Side-chain swaps in a minibinder against a PmoA family protein

The binder covers a surface made mostly of loops on a PmoA family protein from Actinomycetes, where histidines and aromatic rings lie among charged side chains, many of them arginines. The 69-residue binder meets this surface with two helices. All structures and outcomes here come from computation, and none was measured.

Target sequence: MILCPSSDSSDSLKLSRDEASFGLTAHGVELLRYTFRSDTAPSECPAPHLHPLRTLAGQVVSANRPHDHRWHKGLTMTLSHVSGQNFWGGPTFDATAPGHGYVQLDNVGCLRHEGFDELECDGRELRLTERLTWLTARGEEWFTEVRTLRVHDVDATAGAWTLRFGSVLTNVSGRDLEIGSPTTAGRPAAGYTGLFWRGPRDMTHGSVLADGDLEGGEVMGRTAAWLAYSSPHDEVDAASTLVFEQDPDEEGTTHWFVRSEPFPAVAPSPAFHEELVLPAGDALRRHSRIVVADGLWDRAAVTGYLKEHPW

Starting binder sequence: RELSPEVRGEMQEMAFNFKDQIAEYREKGLSEGQVEAFAESMKRRFANILMRLAGDDDEDVAEQFYELF

In silico complex, binder last:
């Protein structure tokens, strides 16, 4: 049998799905796998998540259930502190606890996949709309979520592709919910909550750049229009860049959580320094864009790309 | 010795996770010799991670981490 070359193979997105996950492939590389039914331990906050994430060069730029933190889940939406509940996993920070910090409580929830209203791939874009329910440790429904994912601008010449992650969380608990972080609970410089990216340890000690001439550790807890994490991979002669942005029309203030040590992590936090109160029936709306790119991008490369690809 | 709040928080999270992993190995029926070998390997990995976070204070970080066990 003679196979003819396909004229659409280089740019075409292809979706594959099973009962618990789907993968999205371009140029022979699985760019992402989305697990929508997770069966991890209850203490890890079972939740839909993205892992692996890959550059077009094939480099893995996420980590799931790493040895140091088995509740880290590649890329996913979290809320680390919600009126005493933990939609993050693992122990909860409590400054008043014996031992002055993290304690394992019976407060870890989970996120349940309810279904897809849309899951389509047309060769150029992925479009997904998903319904989720956020359940407390006791099985109470505190949020419903409409999650949107899009993949677009897959460009083998530029070595980059774009993921959009949208989350609309409606408070259905019947009461006001207080949304915080380990920092609002008393841990300095630990305001992680919201969308969370856990990078692989082979990208440790990477470069952090942000809008406003911010870089490195000075970005932690600050506002900026974008944040870029760039790193070589420790075990191979390759490098990767991720560029994070929030919707410029988003209500509220995003402060960046970022670490390059002891492992890469980024979260555009809605509650870094101060708790927010979400009244019953109200919604928290978050929308992130992430560019996943081959190689090390300096500030000029980041700003040039974002200018050519406006929100 | 005084560790920054950042290093202390990570140390606490890692120590909690480590104790849970060791308990899991014993529940799976690994021998005490296997558990000891794996525990020593994991302690070294976590101590190295914590020393990177701390920067210049390598020996004190590792010692304080080991004291949690």
């Amino acid at each position: 049998m003679i196979l003819c070359p396909s004229s659409d193979s280089s740019d075409s997105l292809k979706l594959s799905r099973d009962e618990a996950s789907f993968g999205l492939t371009a140029h022979g590389v699985e760019l992402l796998r989305y697990t929508f039914r997770s069966d991890t331990a209850p203490s890890e906050c079972p939740a839909p998540h993205l892992h692996p994430l890959r550059t077009l060069a094939g480099q893995v730029v996420s980590a799931n259930r790493p040895h140091d933190h088995r509740w880290h889940k590649g890329l996913t939406m979290t809320l680390s502190h919600v009126s005493g509940q933990n939609f993050w996993g693992g122990p909860t920070f409590d400054a008043t606890a014996p031992g002055h910090g993290y304690v394992q409580l019976d407060n870890v929830g989970c996120l349940r996949h309810e279904g897809f209203d849309e899951l389509e791939c047309d060769g150029r874009e992925l479009r997904l709309t998903e319904r989720l329910t956020w359940l407390t440790a006791r099985g109470e429904e505190w949020f419903t979520e409409v999650r949107t994912l899009r993949v677009h601008d897959v460009d083998a010449t530029a070595g980059a592709w774009t993921l959009r992650f949208g989350s609309v969380l409606t408070n259905v608990s019947g009461r006001d919910l207080e949304i915080g972080s380990p920092t609002t609970a008393g841990r300095p410089a630990a305001g992680y909550t919201g969308l969370f990216w856990r990078g692989p340890r082979d990208m440790t000690h990477g470069s952090v750049l942000a809008d406003g001439d911010l870089e490195g550790g000075e970005v932690m807890g600050r506002t900026a229009a974008w944040l870029a994490y760039s790193s070589p991979h420790d075990e191979v002669d390759a490098a990767s860049t991720l560029v994070f942005e929030q919707d410029p029309d988003e209500e509220g203030t995003t402060h960046w959580f970022v670490r390059s040590e002891p492992f890469p992590a980024v979260a555009p936090s809605p509650a870094f320094h101060e708790e927010l109160v979400l009244p019953a029936g109200d919604a928290l709306r978050r929308h992130s864009r992430i560019v996943v790119a081959d190689g090390l991008w300096d500030r000029a490369a980041v700003t040039g790309y974002l200018k050519e690809h406006p929100w | 010795r005084e560790l920054s709040p950042e290093v202390r928080g990570e140390m606490q999270e890692m120590a909690f996770n480590f104790k849970d992993q060791i308990a899991e190995y014993r529940e799976k029926g690994l021998s005490e010799g296997q558990v000891e070998a794996f525990a020593e390997s994991m302690k070294r990995r976590f101590a190295n991670i914590l020393m990177r976070l701390a920067g210049d204070d390598d020996e004190d970080v590792a010692e304080q981490f080991y004291e949690l066990f």

Each variant is compared with the current lead, which at first is the starting binder.

What does M14H do in the binder's first helix? Result: it is expected to reduce affinity sharply, and M14 stays. The methionine rests against target D68 and H69, while the histidine variant cannot be placed reliably on the target. A rigid, polar ring may fit poorly where a flexible, nonpolar chain lies.

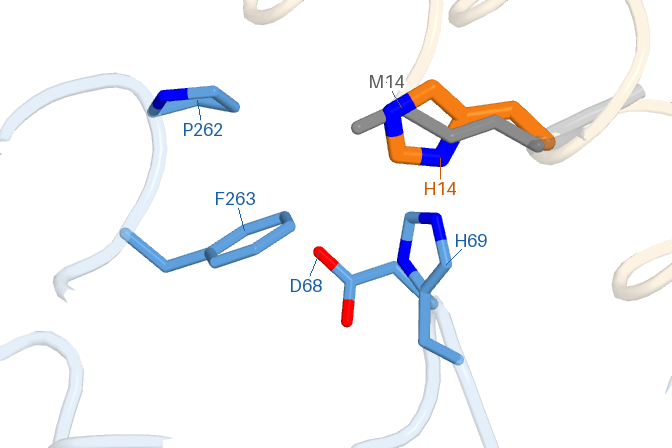
M14H is shown near target D68, H69, P262 and F263, with the old side chain gray, the new one orange and target residues blue. The close-ups each come from a single predicted structure, whose polar contacts are dashed; the description keeps to bonds found in a majority of the models.

How does I49M fare in the second helix? Result: the variant is predicted to bind more tightly and becomes the current lead. Isoleucine touches target R201 and P262, and methionine keeps both while also reaching D68. Its longer, unbranched chain probably spans the space between these loops more easily.

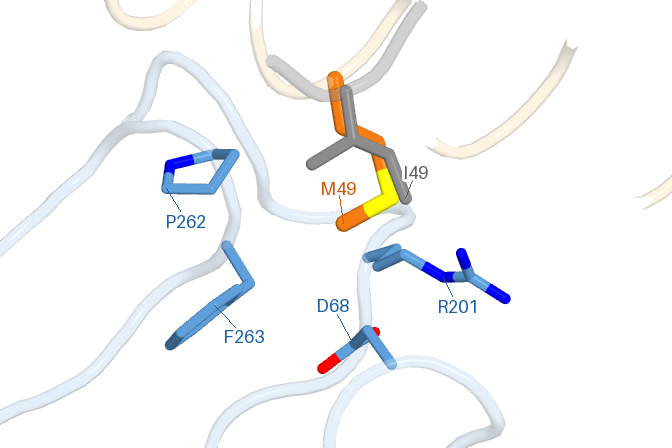
I49M is shown with target D68, R201, P262 and F263.

What follows from N17S in the first helix? Result: it is superior by the score and is carried forward. Asparagine hydrogen-bonds to the backbone of target H67 and R70, and to the R70 side chain. Serine gives up that side-chain bond but adds one to the H69 backbone, while still lying against D68 and W71. A small hydroxyl seems to nest better in this loop. Elsewhere, binder Q12 gains contact with target G101, and binder E24 forms a salt bridge with target R65.

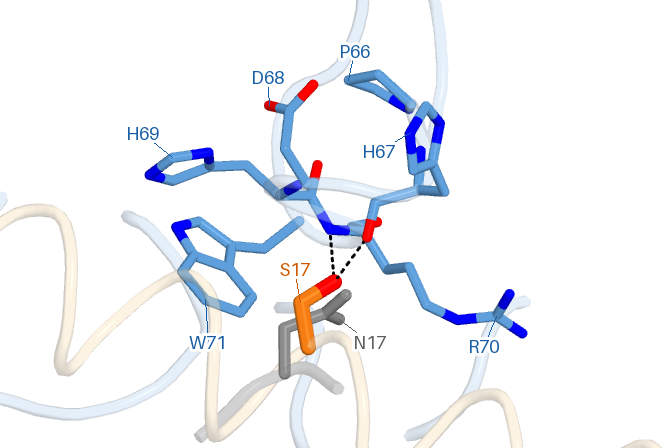
N17S is shown beside the target loop from P66 to W71.

And F16M, one position earlier? Result: much weaker binding is predicted, so F16 remains. Its ring sits against target P91, Y102 and V103, whereas methionine yields no dependable model of the complex. This patch may need the broad, rigid face of a ring.

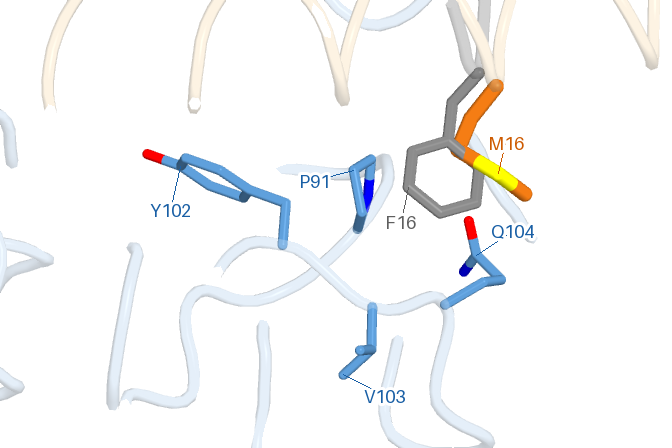
F16M, overlaid on the earlier design's pose, is shown with target P91, Y102, V103 and Q104.

What happens with Q21S, farther along the first helix? Result: the swap is expected to enhance affinity and joins the current lead. Glutamine leans on target H67 and R70, while serine instead hydrogen-bonds to R70. Binder F16 also reaches target Q104, and binder S17 adds a bond to the target's D68 backbone, although binder E24 now lies near the like-charged target E44. The shorter side chain may let the helix settle more snugly.

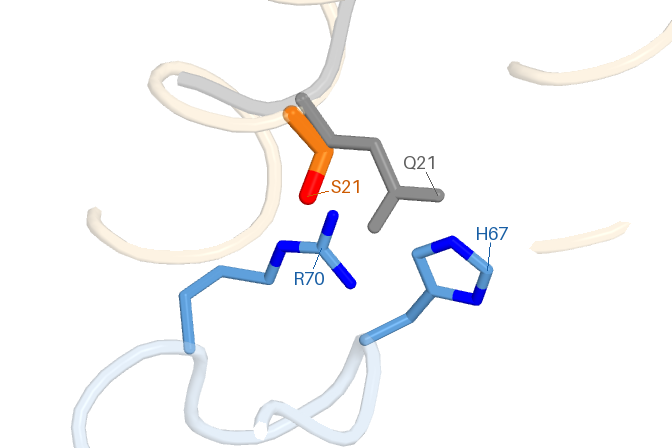
Q21S is shown with target H67 and R70.

Does F46M in the second helix change anything? Result: the variant is about level by the score, and F46 is retained. Phenylalanine contacts target H67 and D68, but methionine contacts only H67. Hydrogen bonds from binder S17 to the target's D68 backbone and from binder Y25 to target H67 also disappear. The contacts do not explain why these losses cost so little.

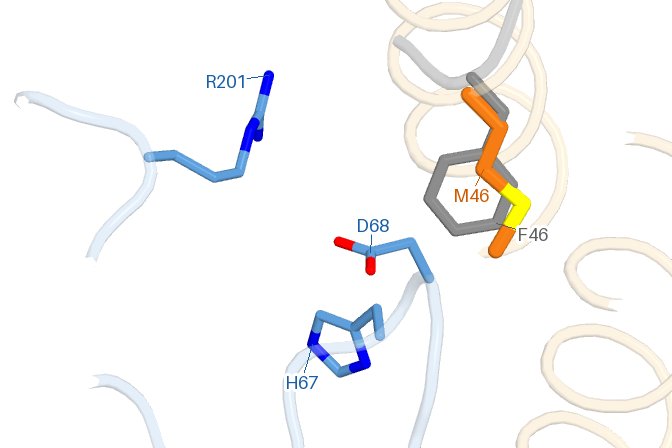
F46M is shown with target H67, D68 and R201.

What is the effect of E13I in the first helix? Result: predicted affinity is essentially unchanged, and the current lead stands. Isoleucine preserves the packing against target H69, W71 and Y102 but loses the salt bridge to R187, and binder F38 loses contact with target H67. Nonpolar contact with these rings may make up for the missing charge.

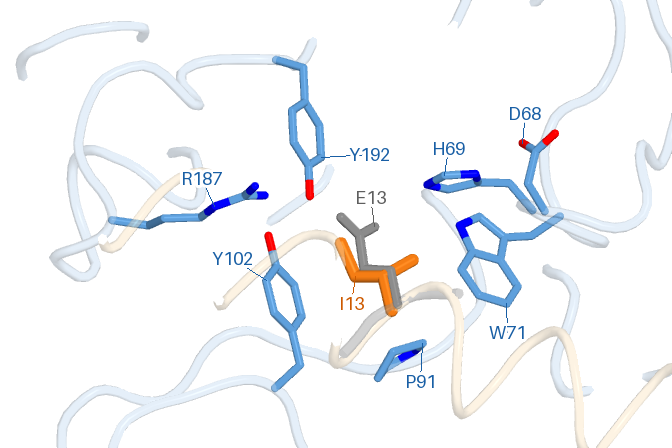
E13I is shown among target residues including H69, W71, Y102 and R187.

How does S21R compare, in the same helix? Result: it is far inferior by the score, so S21 stays. Serine hydrogen-bonds to target R70, and the arginine variant has no trustworthy bound arrangement. A long, positive side chain could crowd this spot and be repelled by target R65 and R70.

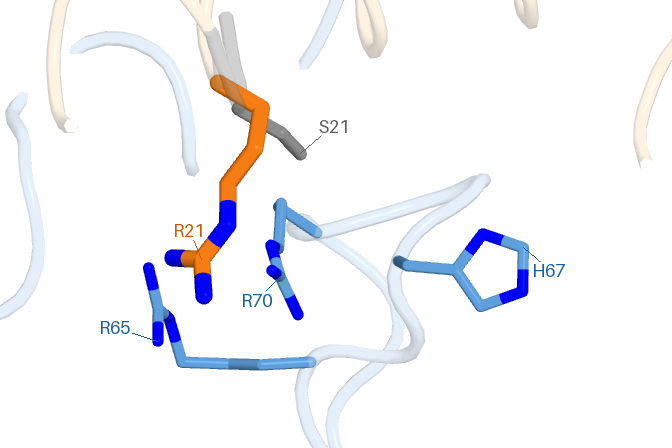
S21R is shown with target R65, H67 and R70.

What about E10F, early in the first helix? Result: binding is predicted to stay about the same, and E10 is kept. Glutamate hydrogen-bonds to target H69 and forms salt bridges with R187 and R259. Phenylalanine instead lies against H69, R259, P262 and F263. Binder E13 picks up a hydrogen bond to target H69, while binder E6, M14 and R52 lose some packing. The new contacts plausibly offset those given up.

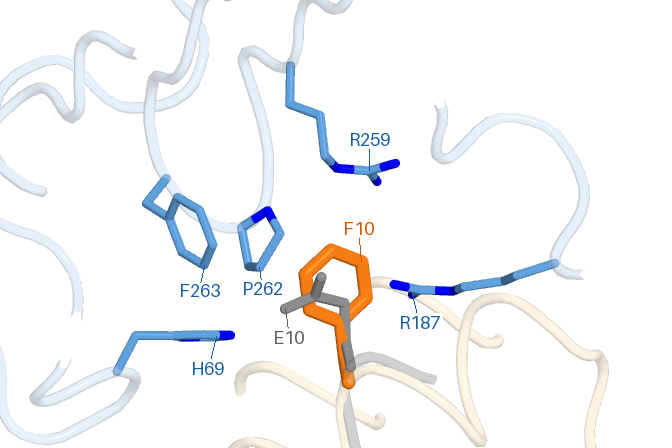
E10F is shown with target H69, R187, R259, P262 and F263.

What does R52T do in the second helix? Result: it is comparable by the score and is not adopted. Arginine lies along target E261 and forms a salt bridge with it, whereas threonine only grazes H205, E261 and P262. That salt bridge appears to contribute little.

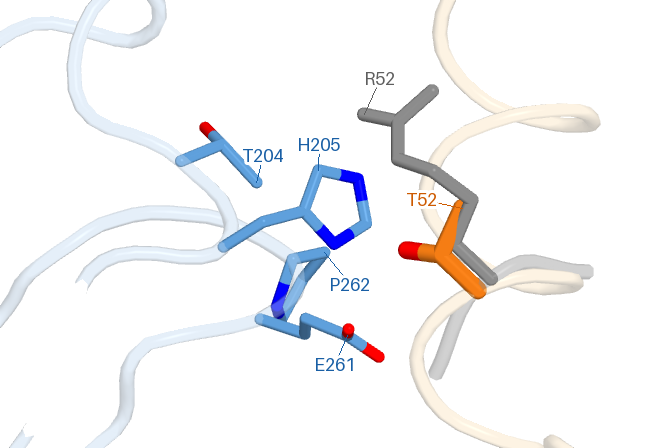
R52T is shown with target T204, H205, E261 and P262.

What comes of E24K, a charge reversal in the first helix? Result: the variant is predicted to bind far more weakly, and E24 remains. Glutamate pairs with target R65 and R70 despite sitting near E44. Lysine pairs with E44, but forfeits both arginine bridges and brings positive charge close to R65, which likely outweighs the gain.

Other contacts shift too. Binder S17 and Y25 lose hydrogen bonds to the target's H69 backbone and H67, respectively, binder M49 leaves target R201, and binder D20 nears the like-charged target E44. Binder R8 gains a bond to the backbone of target H100.

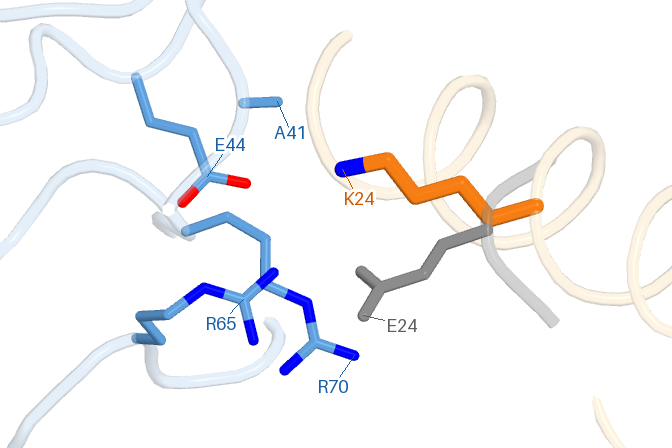
E24K is shown with target A41, E44, R65 and R70.

How does R52N fare in the second helix? Result: no real change in affinity is expected, and R52 stays. Asparagine only brushes target E261, without the salt bridge, while binder L53 gains contact with that glutamate. As with threonine, the outcome suggests a tolerant position.

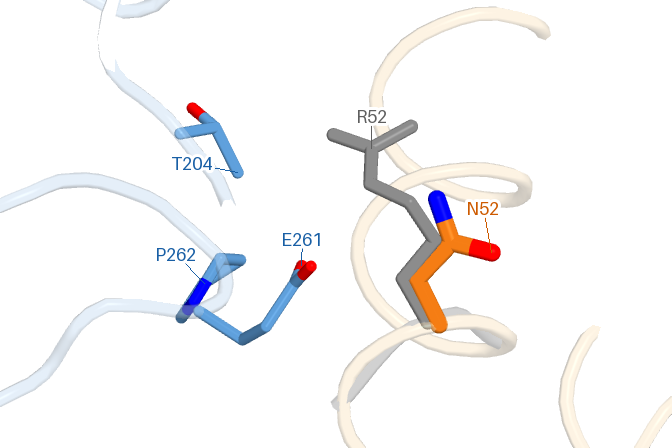
R52N is shown with target T204, E261 and P262.

What happens with F16D in the first helix? Result: a large drop in affinity is predicted, and the swap is set aside. In the current lead, the ring covers target P91, Y102, V103 and Q104. With aspartate, the binder's placement becomes uncertain. Burying a charge here is probably costly, but since methionine also fares badly, loss of the ring is the likelier shared cause.

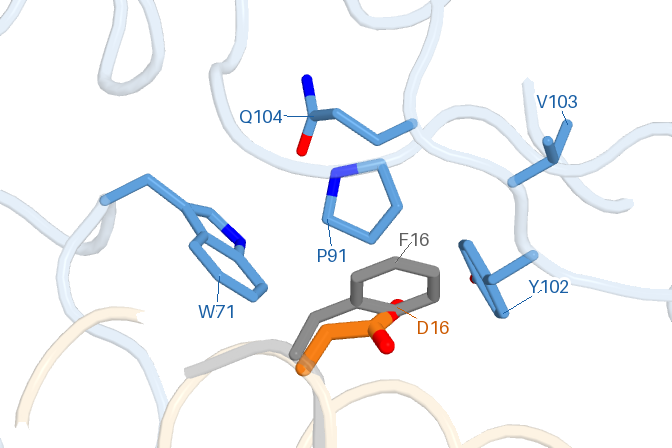
F16D, overlaid on the earlier design's pose, is shown with target W71, P91, Y102, V103 and Q104.

And M49L in the second helix? Result: it is inferior by the score, so M49 is kept. Leucine retains target R201 and P262 but, like isoleucine, misses D68, which supports the idea that reach matters here. Binder Q12 also loses target G101 and binder S17 its bond to the D68 backbone, though binder L53 gains contact with target E261.

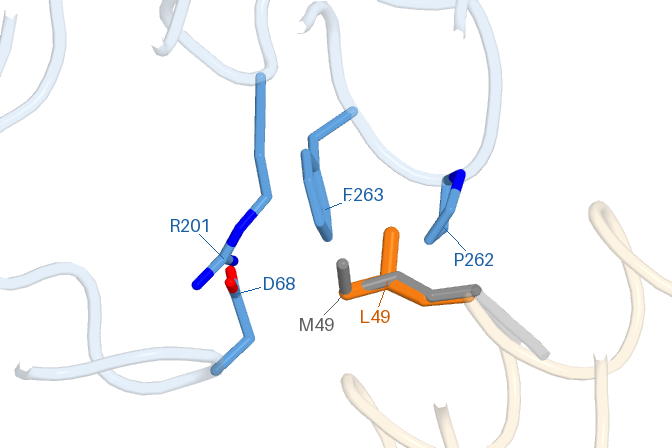
M49L is shown with target D68, R201, P262 and F263.

The best design overall carries N17S, Q21S and I49M. It is far superior to the start by the score, and its interface is modelled with confidence.

Final binder sequence: RELSPEVRGEMQEMAFSFKDSIAEYREKGLSEGQVEAFAESMKRRFANMLMRLAGDDDEDVAEQFYELF

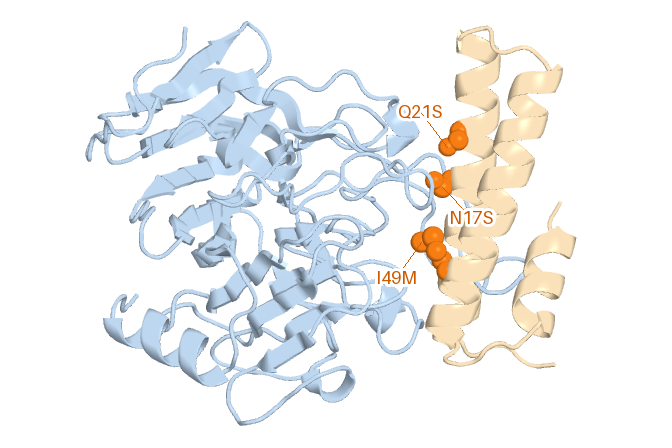
The final complex is shown with the target pale blue, the binder pale orange and the side chains from N17S, Q21S and I49M as orange spheres.

What does this target want from a binder? The predictions favor small hydroxyl side chains at binder positions 17 and 21, hydrogen-bonding to the target's H67 to R70 loop. They favor phenylalanine at 16 against target P91 and Y102 to Q104, methionine at 14 beside target D68 and H69, and methionine at 49 to span target D68, R201 and P262. At 24, they favor glutamate facing target R65 and R70.

Binder positions 10, 13, 46 and 52 tolerate the swaps tried, each made singly. The changes to avoid, by these predictions, are removing the ring at 16, placing histidine at 14, using branched leucine or isoleucine at 49, and bringing positive charge toward the target's arginines at 21 or 24.